The target was a eukaryotic gamma carbonic anhydrase. Its binding site was a largely helical surface, with acidic side chains set among small and nonpolar ones, bordered by loops carrying both positive and negative charges. All structures and binding effects described here came from computation, not from measurement.

Target sequence: MLRLWRATGAPSRSALGTSRFARPRRAPERGVTFEHHGCTPDVAAAAFCASTASVVGDVALARDASVWYNCVLRGDGAAIRIGARSNIQDGTVVHVDSDRLGAKGSRPTIVGEDVTVGHMALLHACTLGDRSFVGMSATVMSHATMEEDSMLAAGSLLTGGKTVGAGELWGGRPAKFMRRLKPGEIDFIVESAAAYVDFARSHAPGDA

Starting nanobody, numbered sequentially along the chain: EVQLVESGGGLVQAGGSLRLSCVASGIDVRYRYLAWYRQPPGNERDWVATIRVRTIEYADSVKGRFTVSRDNAKNTLYLQMNSLEPEDTATYYCWDRIKNIWGQGTLVTVSS

The nanobody's CDR1 loop reached target Arg85, Val190, Glu191 and Asp198, its CDR2 gathered around target Asp187, and its CDR3 lay against target Ala195 and Asp198. Each candidate was made from, and compared with, the best design so far, called the reference.

The first candidate carried Tyr33→Arg, replacing a CDR1 ring that rested against target Glu191. The mutation was predicted to be tolerated, with no clear gain, and the reference stayed. Arg33 lay against the same glutamate without forming a salt bridge, which may explain why the complementary charge added little. Binder Ile98 also gained contact with target Ala194.

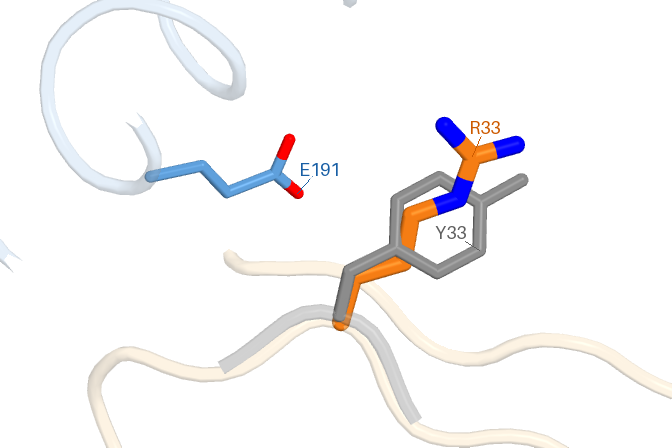
Tyr33→Arg beside target Glu191, with the old side chain in gray, the new one in orange and target residues in blue. Throughout, dashed lines are the polar contacts of just the one model drawn; a bond that most other predictions lack is treated as absent in the text.

Arg30→Glu reversed the charge of a CDR1 residue that had no stable contact with the target. It was predicted to be severely damaging and was dropped. The nanobody could no longer be placed reliably, a result that the contacts did not explain.

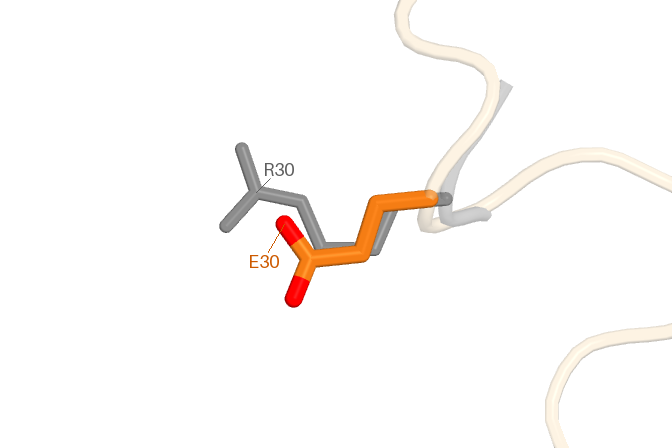
Arg30→Glu, with no target residue near enough to be drawn.

In CDR2, Val53→Ile enlarged a residue that touched target Val190 and made a backbone hydrogen bond with target Asp187. The prediction was of severe damage, and valine remained. No dependable binding geometry emerged, perhaps because the space beside the helix could not accept an extra carbon.

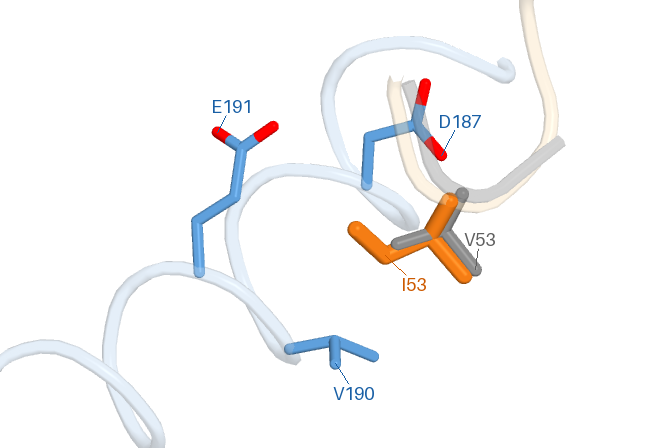
Val53→Ile with target Asp187, Val190 and Glu191.

Arg30→Glu + Tyr31→Arg + Tyr33→Arg altered CDR1, where Arg30 had no regular partner, Tyr31 lay against target Arg85 and Val190, and Tyr33 met target Glu191. The combination was predicted to be advantageous and became the reference. Arg31 kept the tyrosine's neighbors and added a salt bridge to target Asp114, which plausibly outweighed repulsion from Arg85. Glu30 made no lasting contact, and Arg33 still met Glu191. A mutation that was damaging alone had thus been accommodated in a different setting.

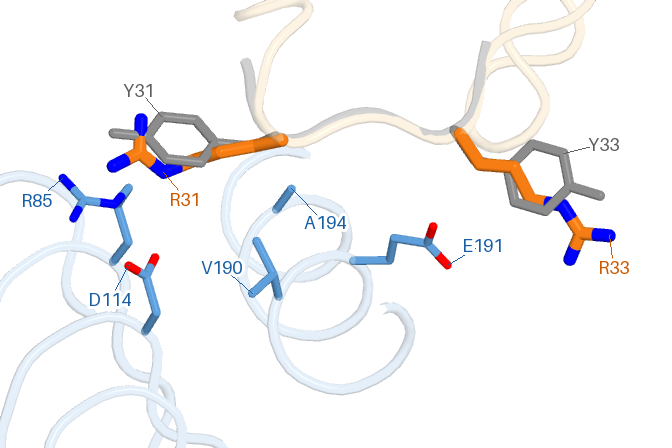
Tyr31→Arg + Tyr33→Arg among target Arg85, Asp114, Val190 and Glu191.

Arg52→Leu replaced a CDR2 residue that now formed salt bridges with target Asp187 and Glu191. This candidate was predicted to be damaging and was set aside. Leucine still touched both acids, and binder Thr55 gained a backbone hydrogen bond with Asp187, but these contacts apparently could not replace charge pairing.

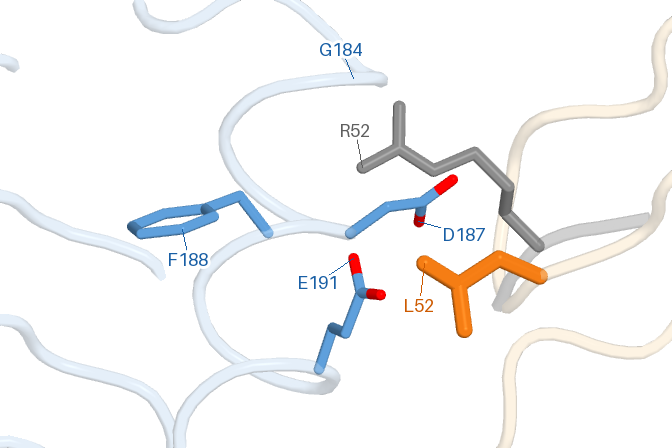
Arg52→Leu near target Gly184, Asp187, Phe188 and Glu191.

In CDR3, Lys99→Ala shortened a side chain that leaned on target Asp198. Predicted to be advantageous, it was carried into the reference. Alanine only grazed the aspartate, while neighboring binder Ile98 gained contact with target Glu191. The lysine had formed no salt bridge, so removing its flexible chain may have cost little and let the loop settle against the helix.

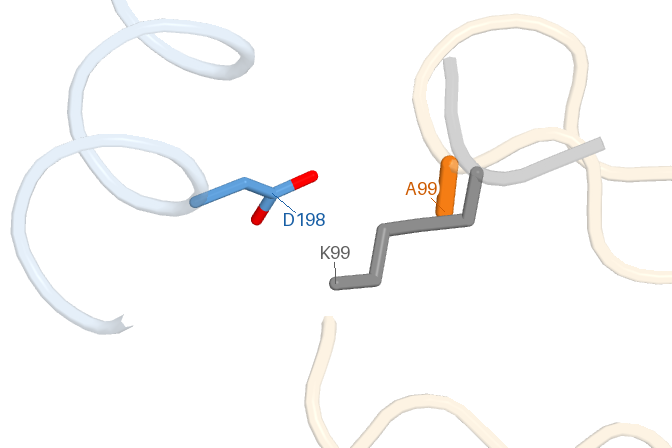
Lys99→Ala beside target Asp198.

Ile98→Val took a carbon from the CDR3 residue that spanned target Glu191 and Ala195. The predicted effect was damaging, so isoleucine was kept. Valine retained Ala195 but lost Glu191, suggesting that the longer side chain's reach mattered.

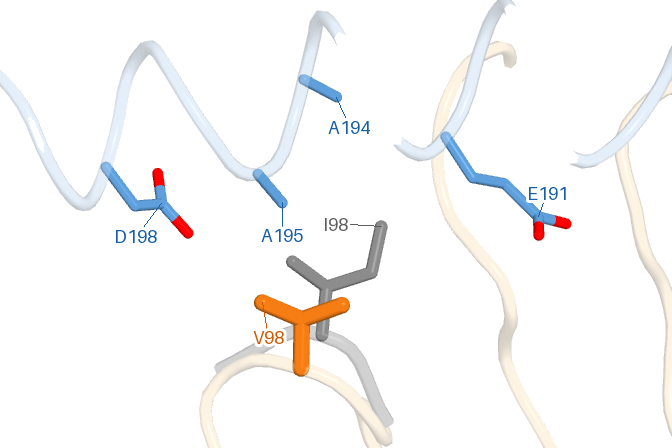
Ile98→Val with target Glu191, Ala194, Ala195 and Asp198.

Arg52→Gln put a neutral amide in place of the arginine bridging target Asp187 and Glu191. It was predicted to be severely damaging and was discarded. Glutamine touched Asp187 and hydrogen-bonded to Glu191, but binder Val53 lost its backbone bond with Asp187, and Ile98 lost contact with Glu191. As with leucine, the likely deficit was the missing positive charge between the acids.

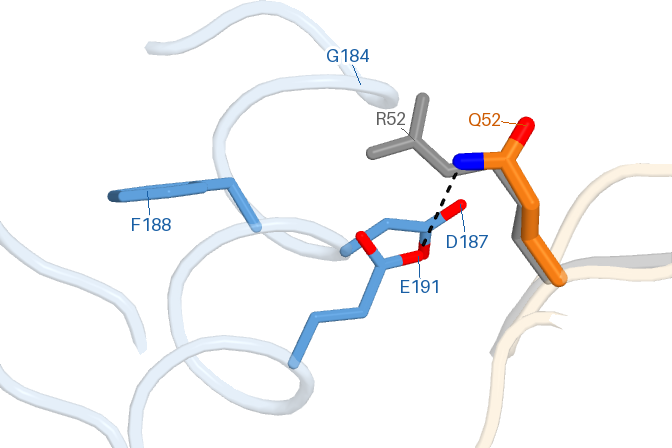
Arg52→Gln near target Gly184, Asp187, Phe188 and Glu191.

The next candidate was Glu30→Arg + Arg31→Tyr + Arg33→Gly. Glu30 had no stable partner, Arg31 paired with target Asp114 while touching Arg85 and Val190, and Arg33 rested on target Glu191. Together the mutations were predicted to be damaging, and none was retained. Tyr31 touched Val190 and hydrogen-bonded to Arg85, while Gly33 scarcely reached Glu191. Either the lost salt bridge or the reduced packing could have been responsible.

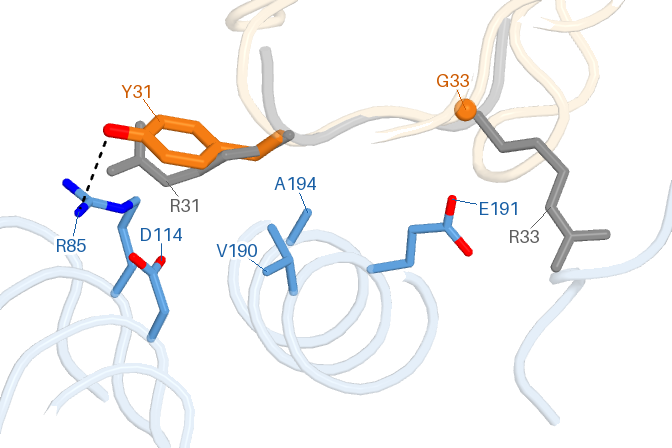
Arg31→Tyr + Arg33→Gly near target Arg85, Asp114, Val190 and Glu191, with the old binder laid onto the new pose.

Arg31→Ala + Arg52→Thr + Ile98→Val shortened a residue in each loop. Arg31 had paired with target Asp114 and Arg52 with target Asp187 and Glu191, while Ile98 had touched Glu191 and Ala195. Severe damage was predicted, and the reference stood. The candidate had no reliable placement, probably because charge pairing and packing were withdrawn together, although their shares could not be separated.

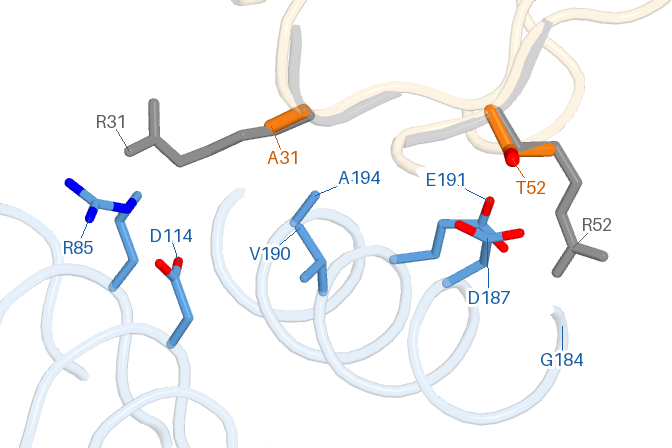
Arg31→Ala + Arg52→Thr near target Arg85, Asp114, Asp187 and Glu191, with the candidate laid onto the earlier design's pose.

Arg54→Lys changed a CDR2 residue that formed a salt bridge with target Asp149, close to the like charge of target Arg131. It also touched target Ile186 and made a backbone hydrogen bond with Asp187. The exchange was predicted to be tolerated, essentially neutral, and was not adopted. Lysine kept Ile186 and the backbone bond and added contact with target Pro183. That contact and relief from Arg131 may have offset the loss of the salt bridge.

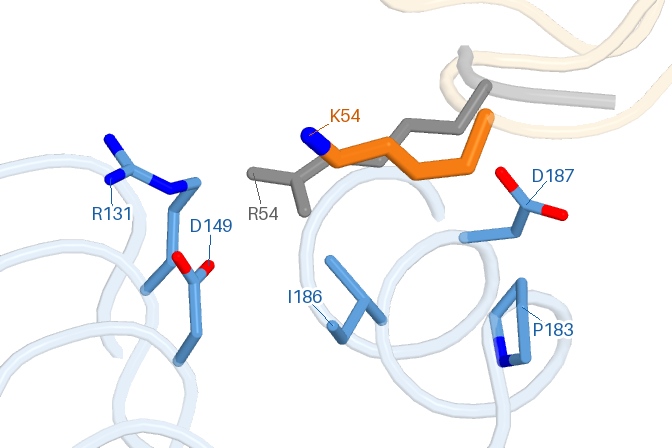
Arg54→Lys among target Arg131, Asp149, Pro183, Ile186 and Asp187.

In Arg32→Leu + Arg52→Tyr + Ile98→Leu, the original arginines had paired with target acids, Arg32 with Asp198 and Arg52 with Asp187 and Glu191, and Ile98 had lain on Glu191 and Ala195. The set was predicted to be severely damaging and went no further. No trustworthy complex was obtained. Removing positive charges from along the acidic helix was a plausible cause, though the altered branching at position 98 could have contributed.

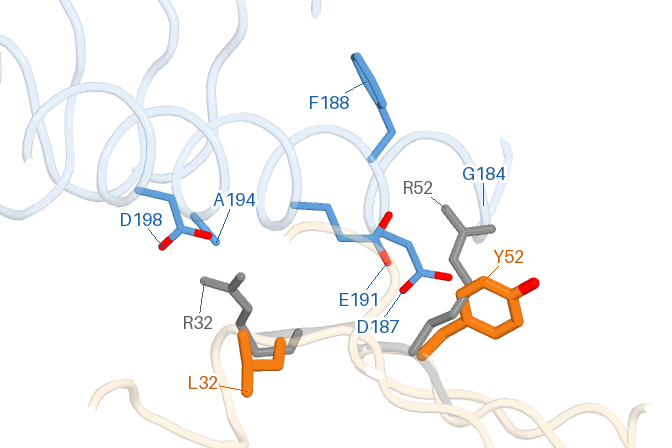
Arg32→Leu + Arg52→Tyr near target Asp187, Glu191 and Asp198, with the candidate laid onto the earlier design's pose.

Gly26→Ser + Arg32→Ser + Arg54→His replaced a glycine that brushed target Arg201 and the arginines paired with target Asp198 and Asp149, respectively. The predicted outcome was severely damaging, leaving the reference unchanged. Neither serine held a stable contact. His54 touched target Ile186 and hydrogen-bonded to Asp187, but did not pair with Asp149. Elsewhere in the binder, Thr55 gained a backbone bond with Asp187 as Val53 lost its own, and Ile98 reached target Ala194. Since lysine at position 54 had given up Asp149 harmlessly, suspicion fell on the loss of Arg32, though no candidate isolated it.

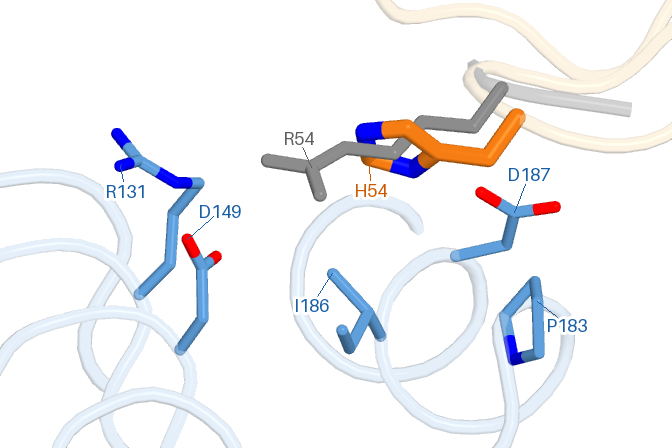
Arg54→His among target Arg131, Asp149, Pro183, Ile186 and Asp187.

Arg33→Leu + Arg52→His + Val53→Tyr changed residues facing the middle of the target helix: Arg33 on Glu191, Arg52 between Asp187 and Glu191, and Val53 at Asp187 and Val190. Predicted to be severely damaging, the candidate was rejected. Its position on the target was uncertain. Histidine is mostly uncharged at neutral pH and tyrosine is much bulkier than valine, so lost charge and crowding were both possible causes.

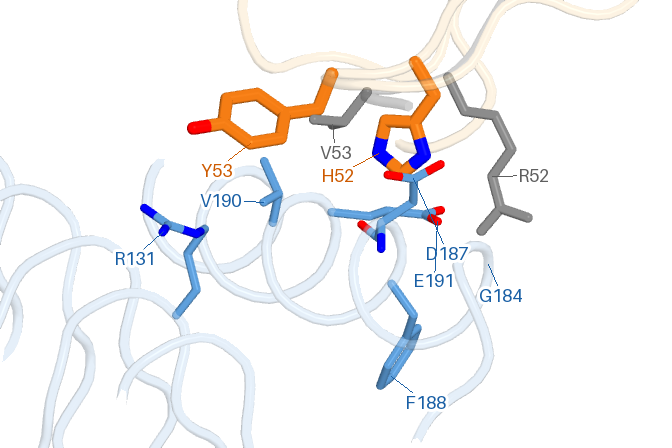
Arg52→His + Val53→Tyr near target Arg131, Asp187, Val190 and Glu191.

Arg31→Tyr alone restored the starting residue where arginine paired with target Asp114 and lay against Arg85 and Val190. The reversal was predicted to be damaging, and arginine stayed. Tyrosine kept the packing and hydrogen-bonded to Arg85, but lost Asp114. This comparison isolated position 31 and suggested that the salt bridge was worth more than the hydrogen bond, despite the nearby like charge.

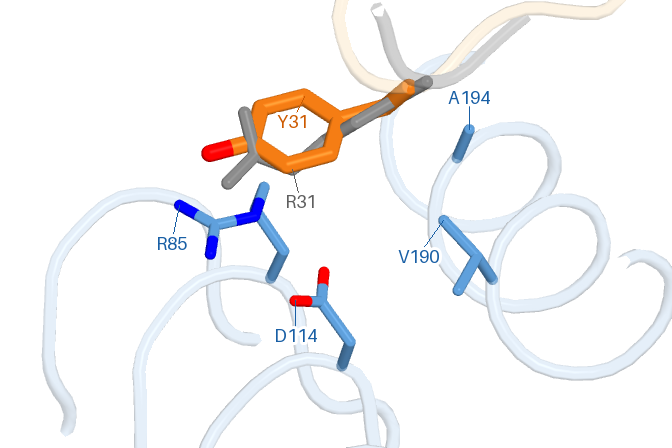
Arg31→Tyr with target Arg85, Asp114, Val190 and Ala194.

The best design overall carried Arg30→Glu + Tyr31→Arg + Tyr33→Arg + Lys99→Ala. It was predicted to be far better than the starting nanobody, with moderate confidence in its modelled interface.

Final sequence: EVQLVESGGGLVQAGGSLRLSCVASGIDVERRRLAWYRQPPGNERDWVATIRVRTIEYADSVKGRFTVSRDNAKNTLYLQMNSLEPEDTATYYCWDRIANIWGQGTLVTVSS

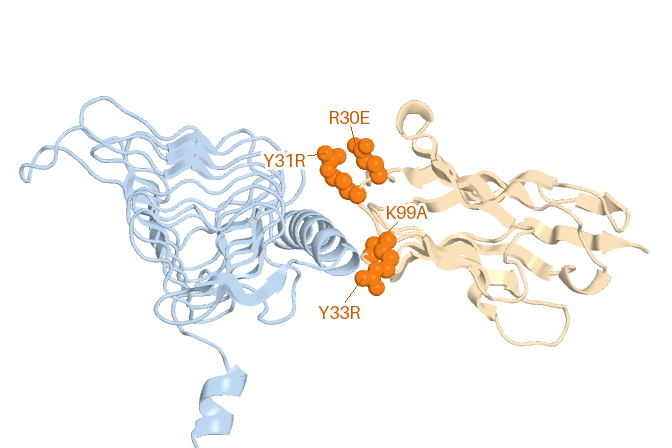
The whole final complex, with the target in pale blue, the binder in pale orange and side chains that differ from the start as orange spheres.

The predictions favored a binder whose positive charges met particular target acids. The clearest cases were Arg52, between Asp187 and Glu191, and Arg31, reaching Asp114. Arg32 opposite Asp198 was supported only by combined mutations. There was more latitude at binder position 54, which accepted arginine or lysine, and at position 33, which accepted tyrosine or arginine. The effect of Glu30 depended on its neighbors.

For packing, the models preferred a compact valine at binder position 53 beside target Val190, isoleucine over valine at 98 across Glu191 and Ala195, and alanine over lysine at 99. The best design also preserved the hydrogen bonds from binder positions 53 to 55 to target Asp187. The changes they counselled against were neutralizing position 52, enlarging 53, shortening 98 and removing several salt bridges at once.